# Tuning a nanobody against a plant longin domain

The starting design was a 121-residue nanobody, modelled against the side of a longin domain-containing protein from the campanulids. All structures and outcomes here reflect a prediction model's reading of the interface, and none came from a bench experiment.

Target: MVKLTIVGRVSDGLPLAKGPRYVDEENHNFAIYKQQGEFILQEISREALPPLRMIIRVDHHCLSYMVENGICFITLCDSSYPRKLAFHYLQDLQKEFEKFERSLIDKITKPYSFVKFGNSVFEVI

Starting nanobody: QVQLVESGGRLVQTGGSLRLSCAASGDTSILGAMGWFRQAPGKEREFVAAIDLSTGIEYYADSVAGRFTISRDNAKNTVALQMNSLKPEDTAIYYCAARLKDSLRFKFGYWGQGTQVTVSS

Backbone model:
């Protein structure tokens, strides 16, 4: 099962959007998942991780990421989640992201403030 | 001051399995990660898998995820790559590589001589 998704800008490591928006329980597992995704984004921004399609196995879950046109798409899934489905999901997110004007993206300066993407994309998927 | 020696490369059939091993010797305490790269004829060397030697976190390229598993034996300074469900496109020279604890992050500075893996149809 997909537990968390983060879309971020590589140039400065800024997280732009996250999902799923609705199932935000009050447990700190979500906070840990978010920290792990933000760490991966920062590592890609610092070139500590390559701008490739990668799977990172941590404890009982996997983070999968891909980078396209300076934007990173990261998802955290159960270790049993099919890896090809994870990348298919990320590719779908990338297609939806490209529908937005780059000038709009470039103006974002606050974490998780690209609410248009979160509202329209994560609710449909 | 660090030597990496690969072993285990050979000819296998499509769908088969193979286990590569890499032994590190010398001043191994300076190493932060070990992993595998591969190079097919006429292609650029590409990342396959790596393991962080302090945290045990495993990193995989998309093309091998779910089929290959990296593991380590810290007591022997060895890293292994278990390769399952092999395909002809996995044919390459496989290089063991190691990264210093304090180097630029995704830069491997030590390399083995390589071991040939050939996957026949």
């Amino acid at each position: 099962m997909v537990k968390l998704t983060i879309v971020g800008r590589v140039s400065d490591g800024l997280p732009l959007a996250k999902g799923p928006r609705y199932v935000d329980e009050e447990n700190h597992n979500f906070a840990i998942y978010k920290q792990q995704g933000e760490f991966i984004l920062q590592e890609i921004s610092r070139e500590a991780l390559p701008p490739l399609r990668m799977i990172i196995r941590v404890d009982h879950h996997c983070l999968s990421y891909m980078v396209e046109n300076g934007i990173c798409f990261i998802t955290l899934c159960d270790s049993s989640y099919p890896r090809k489905l994870a990348f298919h999901y990320l590719q779908d997110l990338q297609k939806e992201f490209e529908k937005f004007e780059r000038s709009l993206i470039d103006k974002i300066t606050k974490p998780y403030s690209f609410v248009k993407f979160g509202n329209s994309v994560f609710e449909v998927i | 001051q660090v030597q990496l020696v690969e072993s285990g490369g050979r000819l296998v059939q499509t769908g088969g399995s193979l286990r590569l091993s890499c032994a590190a010797s010398g001043d191994t305490s300076i190493l932060g990660a070990m992993g595998w790269f591969r190079q097919a004829p006429g292609k650029e060397r590409e990342f396959v898998a790596a393991i962080d030697l302090s945290t045990g976190i495993e990193y995989y390229a998309d093309s091998v995820a779910g089929r290959f598993t990296i593991s380590r034996d810290n007591a022997k300074n060895t890293v292994a790559l278990q390769m399952n469900s092999l395909k002809p496109e996995d044919t390459a020279i496989y290089y063991c590589a190691a990264r210093l604890k304090d180097s630029l992050r995704f830069k491997f500075g030590y390399w083995g001589q390589g071991t040939q893996v050939t996957v026949s149809s």

Residues are numbered sequentially along each chain, without an antibody numbering scheme. The nanobody's CDR2 and adjoining framework ran along a target strand, with binder E58, Y60 and D62 making backbone hydrogen bonds to target R57, I55 and R53, respectively. E58 and D62 also formed salt bridges with their arginine partners, and D62 touched target F87.

Binder Y59 covered target L49, M54 and I56, while binder F47, I57 and A65 rested against target M54, V58 and I55, in that order. From CDR3, F106 reached P50 in the target loop preceding the strand.

Each mutant was built on, and compared with, the best design up to that point, called the working design.

## Mutant 1: R105K

Binder R105, in CDR3, only grazed target E47 and A48. Replacing it with lysine was predicted to be beneficial, and R105K entered the working design. K105 formed a salt bridge with target E47. Both residues are positive, so the gain probably came from lysine placing its charge better beside the carboxylate.

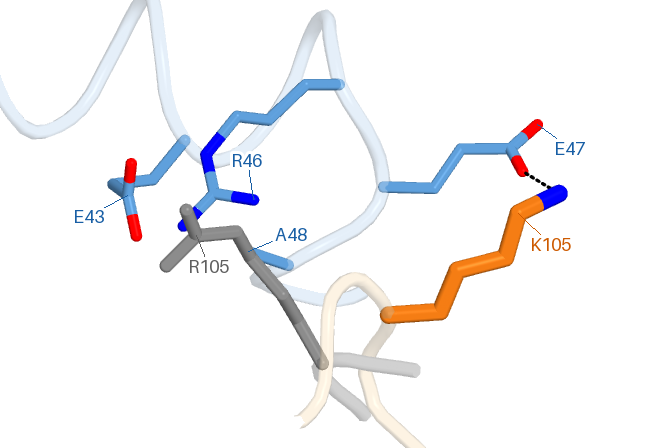
R105K beside target E43, R46, E47 and A48, with the old side chain in gray, the new one in orange and the target in blue. Dashes in these pictures mark polar contacts in a single prediction; some don't hold up in repeat predictions, and the text doesn't count them.

## Mutant 2: E58Q

In the working design, E58 of CDR2 lay against target R57 and shared a backbone hydrogen bond with it. The glutamine replacement was predicted to be neutral and was not kept. Q58 preserved both interactions, neither of which requires a negative charge.

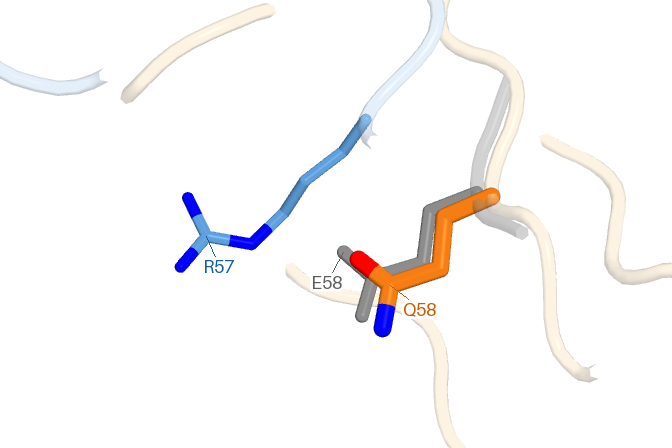
E58Q next to target R57.

## Mutant 3: F106Y

Binder F106 now hydrogen-bonded through its backbone to target E47 and leaned on target A48, L49 and P50. Tyrosine here was computed to be strongly unfavorable, so phenylalanine stayed. Y106 kept those contacts and added packing against target E47 and P51, which does not explain the drop. Possibly the hydroxyl was costly to accommodate against a largely nonpolar loop.

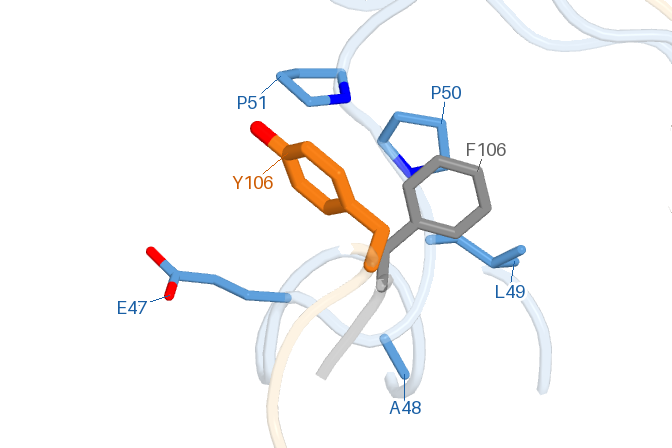
F106Y among target E47, A48, L49, P50 and P51.

## Mutant 4: F106W

The same phenylalanine, resting on target A48 through P50, was next changed to tryptophan. This was computed to be favorable, and F106W joined R105K in the working design. W106 retained the backbone bond to target E47 and the loop contacts while also reaching target M54. Binder K105 gained a hydrogen bond to the backbone of target R46. The larger ring system seemed to span the hydrophobic surface between loop and strand.

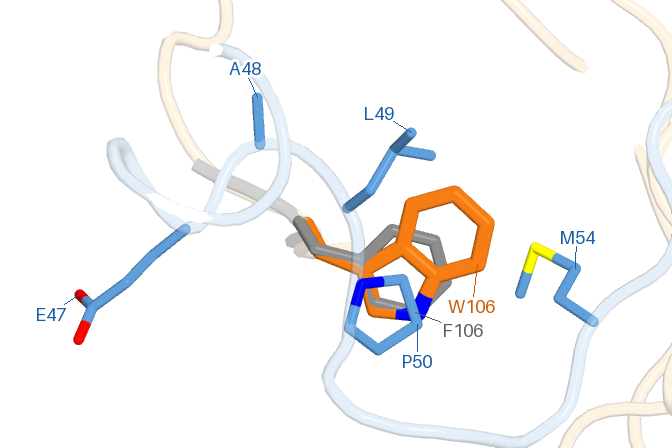
F106W with target E47, A48, L49, P50 and M54.

## Mutant 5: L104Q

L104, in CDR3, brushed target R46, E47 and A48. A glutamine was predicted to be neutral, leaving the working design unchanged. Q104 stayed in light contact with target R46 and A48, suggesting that the leucine had buried little. The hydrogen bond from binder K105 to target R46 disappeared at no evident cost.

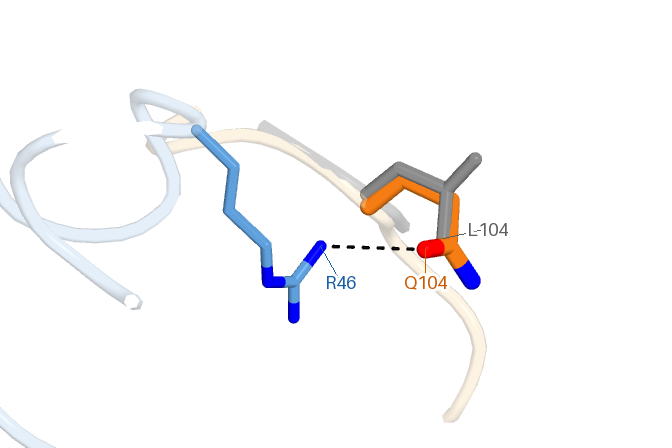
L104Q near target R46.

## Mutant 6: Y59H/L104Y

Binder Y59 sat on target L49, M54 and I56, whereas binder L104 skimmed the target's R46 to A48 stretch. The pair of replacements was predicted to be deleterious and was dropped. H59 still met target M54 and I56 but lost L49, Y104 remained peripheral, and binder K105 lost its bond to target R46. Poorer coverage by the smaller, more polar histidine is a plausible cause, though neither replacement was tested alone.

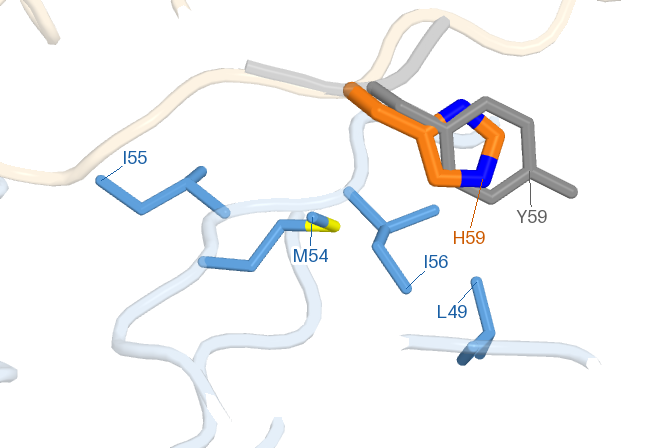
Y59H facing target L49, M54, I55 and I56.

## Mutant 7: E58L/W106I

Binder E58 held target R57 through a backbone bond, packing and, in this model, a salt bridge. Binder W106 bonded to target E47 and covered A48, L49, P50 and M54. Changing both was computed to be highly unfavorable, and neither replacement was retained.

The nanobody adopted a different pose, with L58 only glancing off target R57, V58 and D59, and I106 off target R46. Isoleucine probably could not stand in for the broad indole ring, but E58L may have contributed too.

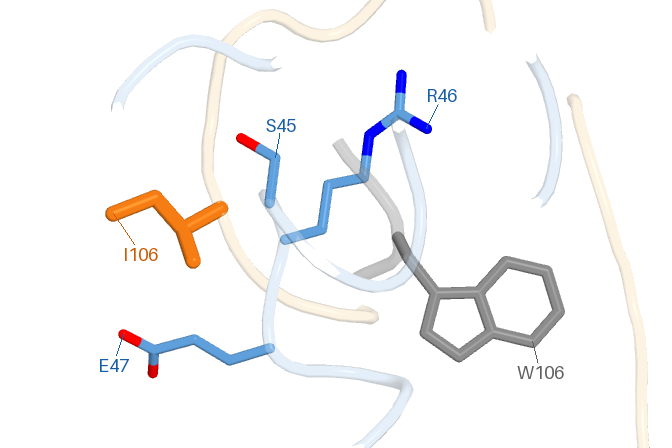
W106I with the two binder models superimposed, near target S45, R46 and E47.

## Mutant 8: Y59T

Here Y59, the binder's cover for target L49, M54 and I56, was changed on its own. Threonine was predicted to be severely deleterious, so the tyrosine remained. Of those target residues, T59 reached only M54, and binder K105 lost both its bond to target R46 and its salt bridge with target E47. A short side chain apparently left the hydrophobic patch underfilled, which may also have loosened CDR3.

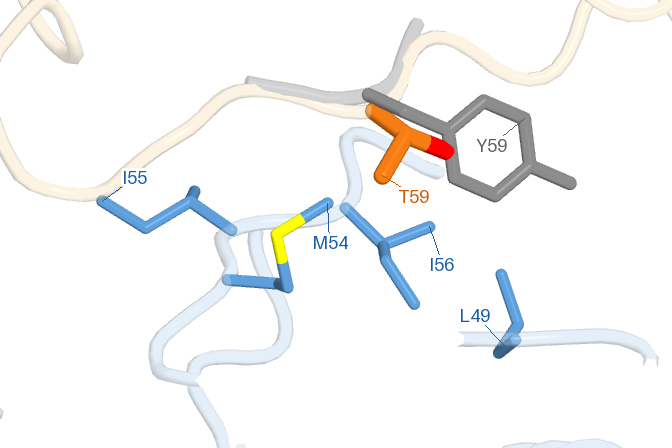
Y59T against target L49, M54, I55 and I56.

## Mutant 9: I57E

Binder I57, in CDR2, rested on target V58. Glutamate was computed to be very unfavorable and was discarded. The complex could no longer be modelled reliably, so there were no new contacts to read. Putting a carboxylate against a valine would likely sacrifice hydrophobic contact and impose a desolvation cost.

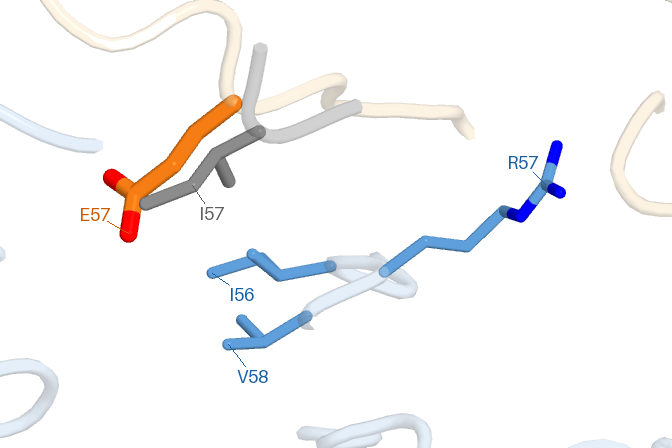
I57E alongside target I56, R57 and V58.

## Mutant 10: E58F/L104T

This mutant altered binder E58, the salt-bridge partner of target R57, and binder L104, at the fringe of target R46 to A48. Together the replacements were predicted to be neutral, and the working design stood. F58 gave up the salt bridge but kept the backbone bond and packing with target R57, while T104 made only light contact. As with E58Q, the charge appeared dispensable, perhaps because an aromatic ring can also lie along an arginine.

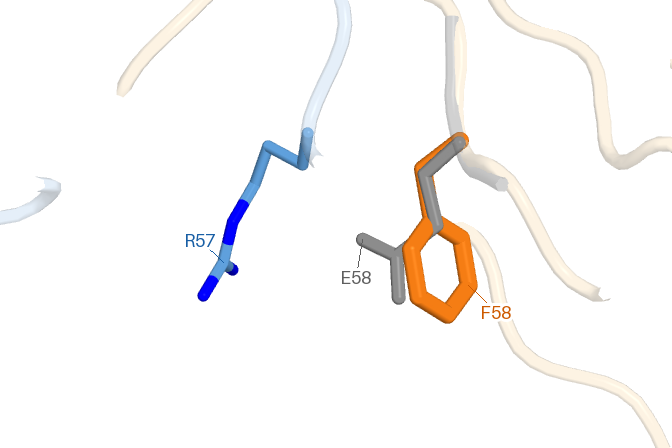
E58F beside target R57.

## Mutant 11: E58T/R99N

Binder E58 was bonded to and lay along target R57, and R99 of CDR3 just reached target A48. The double replacement was computed to be unfavorable and was set aside. T58 kept the backbone bond but lost the packing and salt bridge, N99 had no consistent target contact, and binder K105 lost its bond to target R46. Threonine may have been too short to lie along the arginine, although its effect cannot be separated from that of R99N.

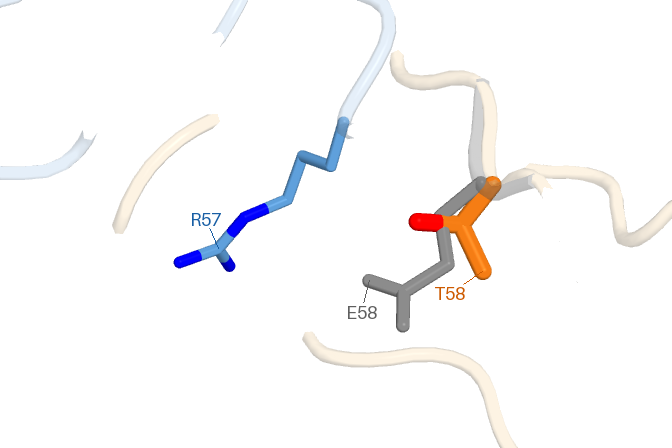
E58T next to target R57.

## Mutant 12: R99L

Binder R99, with its marginal contact to target A48, was then changed alone. The prediction for leucine was neutral, and arginine stayed. L99 made no lasting contact with the target, suggesting that neither the positive charge nor the touch on A48 mattered much.

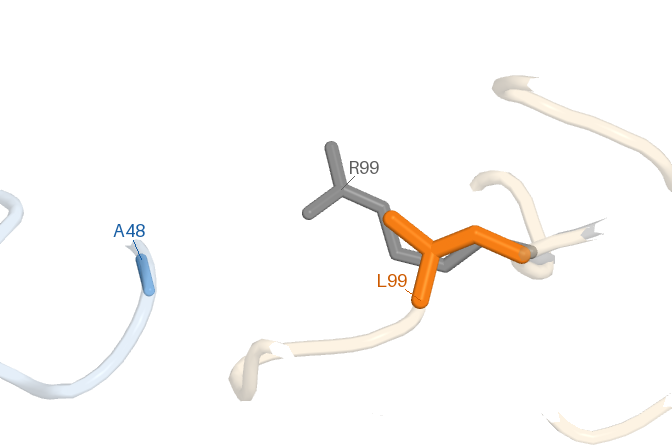
R99L near target A48.

## Mutant 13: E58D/Y59E

These CDR2 neighbors engaged different surfaces: E58 met target R57, and Y59 met target L49, M54 and I56. Their joint replacement was predicted to be strongly deleterious and was not adopted. No dependable binding pose emerged. A charge on the hydrophobic patch is the likelier problem, given Y59T, but the shorter aspartate could share the blame.

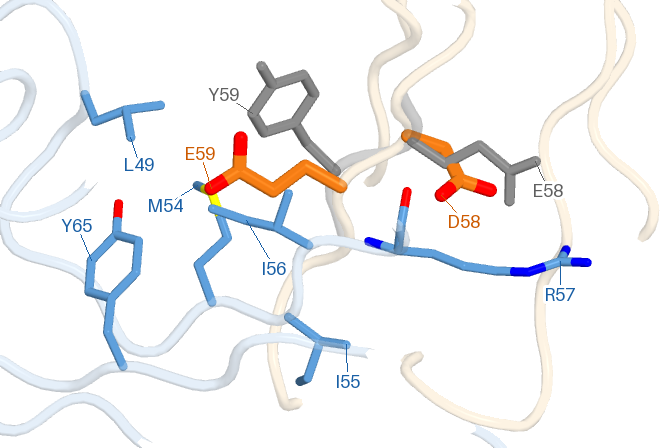
E58D/Y59E overlaid on the working design's pose, with target L49, M54, I55, I56, R57 and Y65.

## Mutant 14: L104P

Binder L104, loosely adjacent to target R46, E47 and A48, was changed to proline. This was predicted to be neutral, so leucine was retained. The P104 backbone accepted a hydrogen bond from target R46, while binder K105 lost its own bond to that residue. Tolerance of even proline suggested that the side chain here did little at the interface.

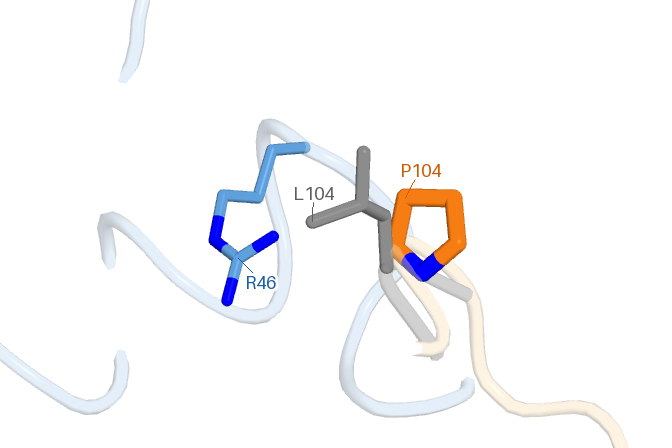
L104P beside target R46.

## Mutant 15: Y59V/W106S

Binder Y59 covered target L49, M54 and I56, and binder W106 covered target A48 through P50 along with M54. Replacing both was computed to be markedly unfavorable, and the working design kept its aromatics. The nanobody could not be placed with any certainty. Shrinking both side chains presumably removed much of the hydrophobic contact, though the individual costs are unknown.

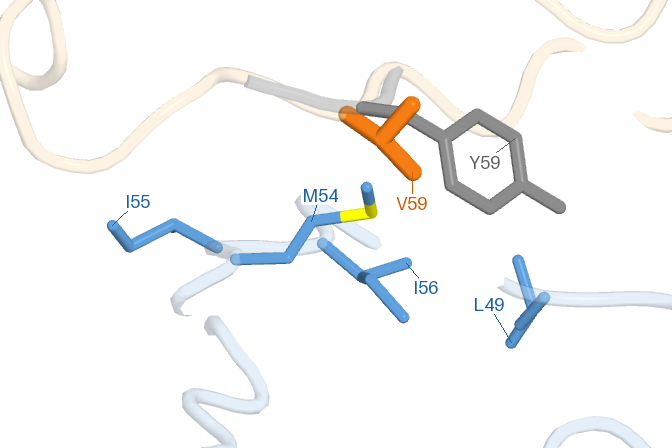
Y59V overlaid on the working design's pose, with target L49, M54, I55 and I56.

## Mutant 16: K105N

Binder K105 made a salt bridge with target E47 and a hydrogen bond to the backbone of target R46. Asparagine was predicted to be deleterious, so lysine stayed. N105 lost both interactions and merely brushed target E47. Along with R105K, this pointed to the value of a well-placed positive charge.

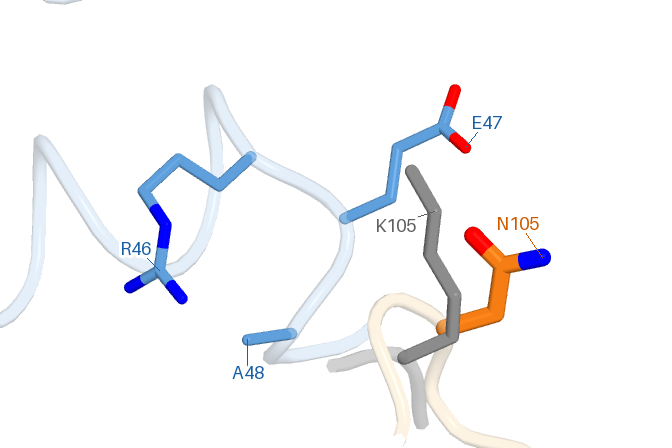
K105N near target R46, E47 and A48.

## Mutant 17: R99F

Binder R99 still had only a faint contact with target A48. A phenylalanine there was computed to be strongly unfavorable and was rejected. F99 had no persistent target contact, yet binder W106 lost target M54 and binder K105 lost its bond to target R46. Since leucine was tolerated, the rigid ring may have disturbed the shape of CDR3.

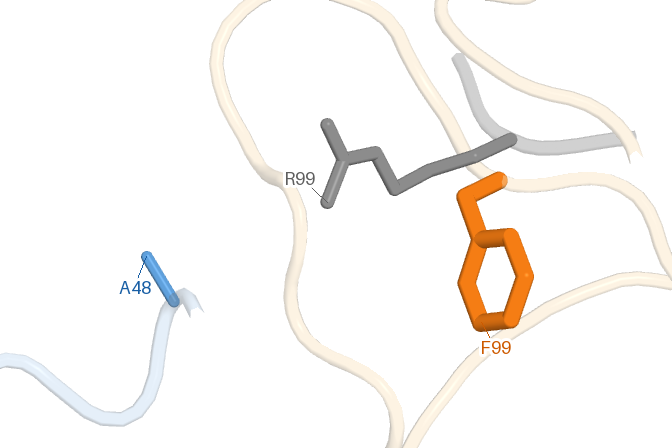
R99F near target A48.

## Mutant 18: A33Q/D102S

Neither A33 in CDR1 nor D102 in CDR3 made regular contact with the target. The pair was predicted to be beneficial, and both replacements entered the working design. Q33 and S102 also stayed clear of the target, so contacts do not account for the gain. An effect on loop conformation or overall charge is possible, and neither replacement can be credited alone.

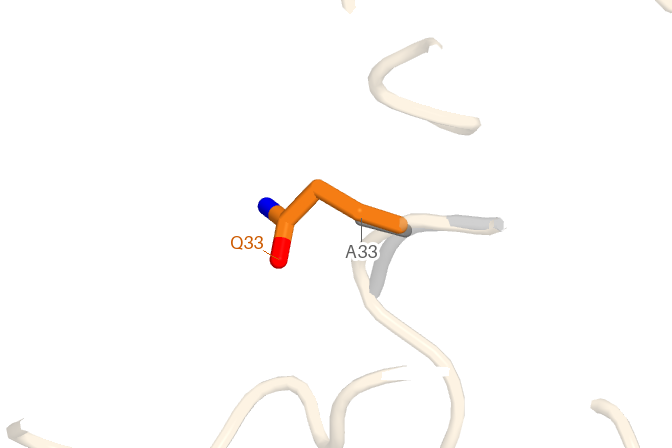
A33Q, with no target residue close enough to be drawn.

## The final design and what the target wants

The best design overall carried A33Q/D102S/R105K/W106 in place of the starting residues, the last from F106W. It was predicted to be far more favorable than the start, with a confidently modelled interface.

Final nanobody: QVQLVESGGRLVQTGGSLRLSCAASGDTSILGQMGWFRQAPGKEREFVAAIDLSTGIEYYADSVAGRFTISRDNAKNTVALQMNSLKPEDTAIYYCAARLKSSLKWKFGYWGQGTQVTVSS

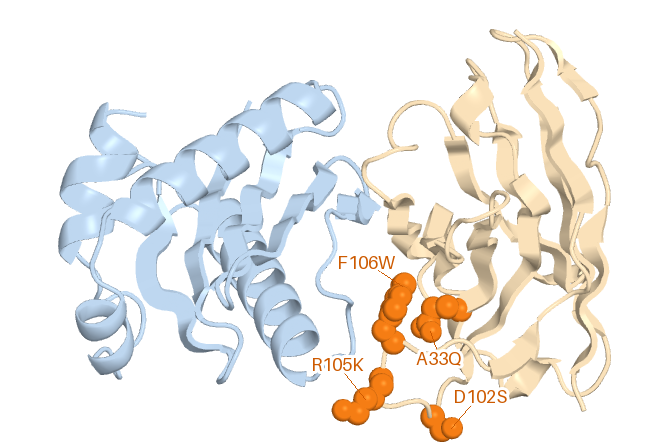
The final complex, with the target in pale blue, the binder in pale orange and side chains that differ from the start as orange spheres.

The predictions favor a binder that pairs its backbone with target R53, I55 and R57, here through D62, Y60 and E58, and covers the adjacent hydrophobic surface. That called for a large aromatic at binder 59, best seen with tyrosine over target L49, M54 and I56, and tryptophan at binder 106, spanning target A48 through P50 and M54. They also favor a nonpolar residue at binder 57 against target V58, and lysine at binder 105 for target E47. Binder F47, Y60, D62 and A65 contributed contacts but were never varied.

Binder 104 was permissive, and binder 58 tolerated glutamine or phenylalanine, which kept the backbone bond and packing with target R57. The predictions argue against small or acidic side chains at binder 59, glutamate at 57, asparagine at 105, tyrosine and probably smaller residues at 106, and phenylalanine at 99.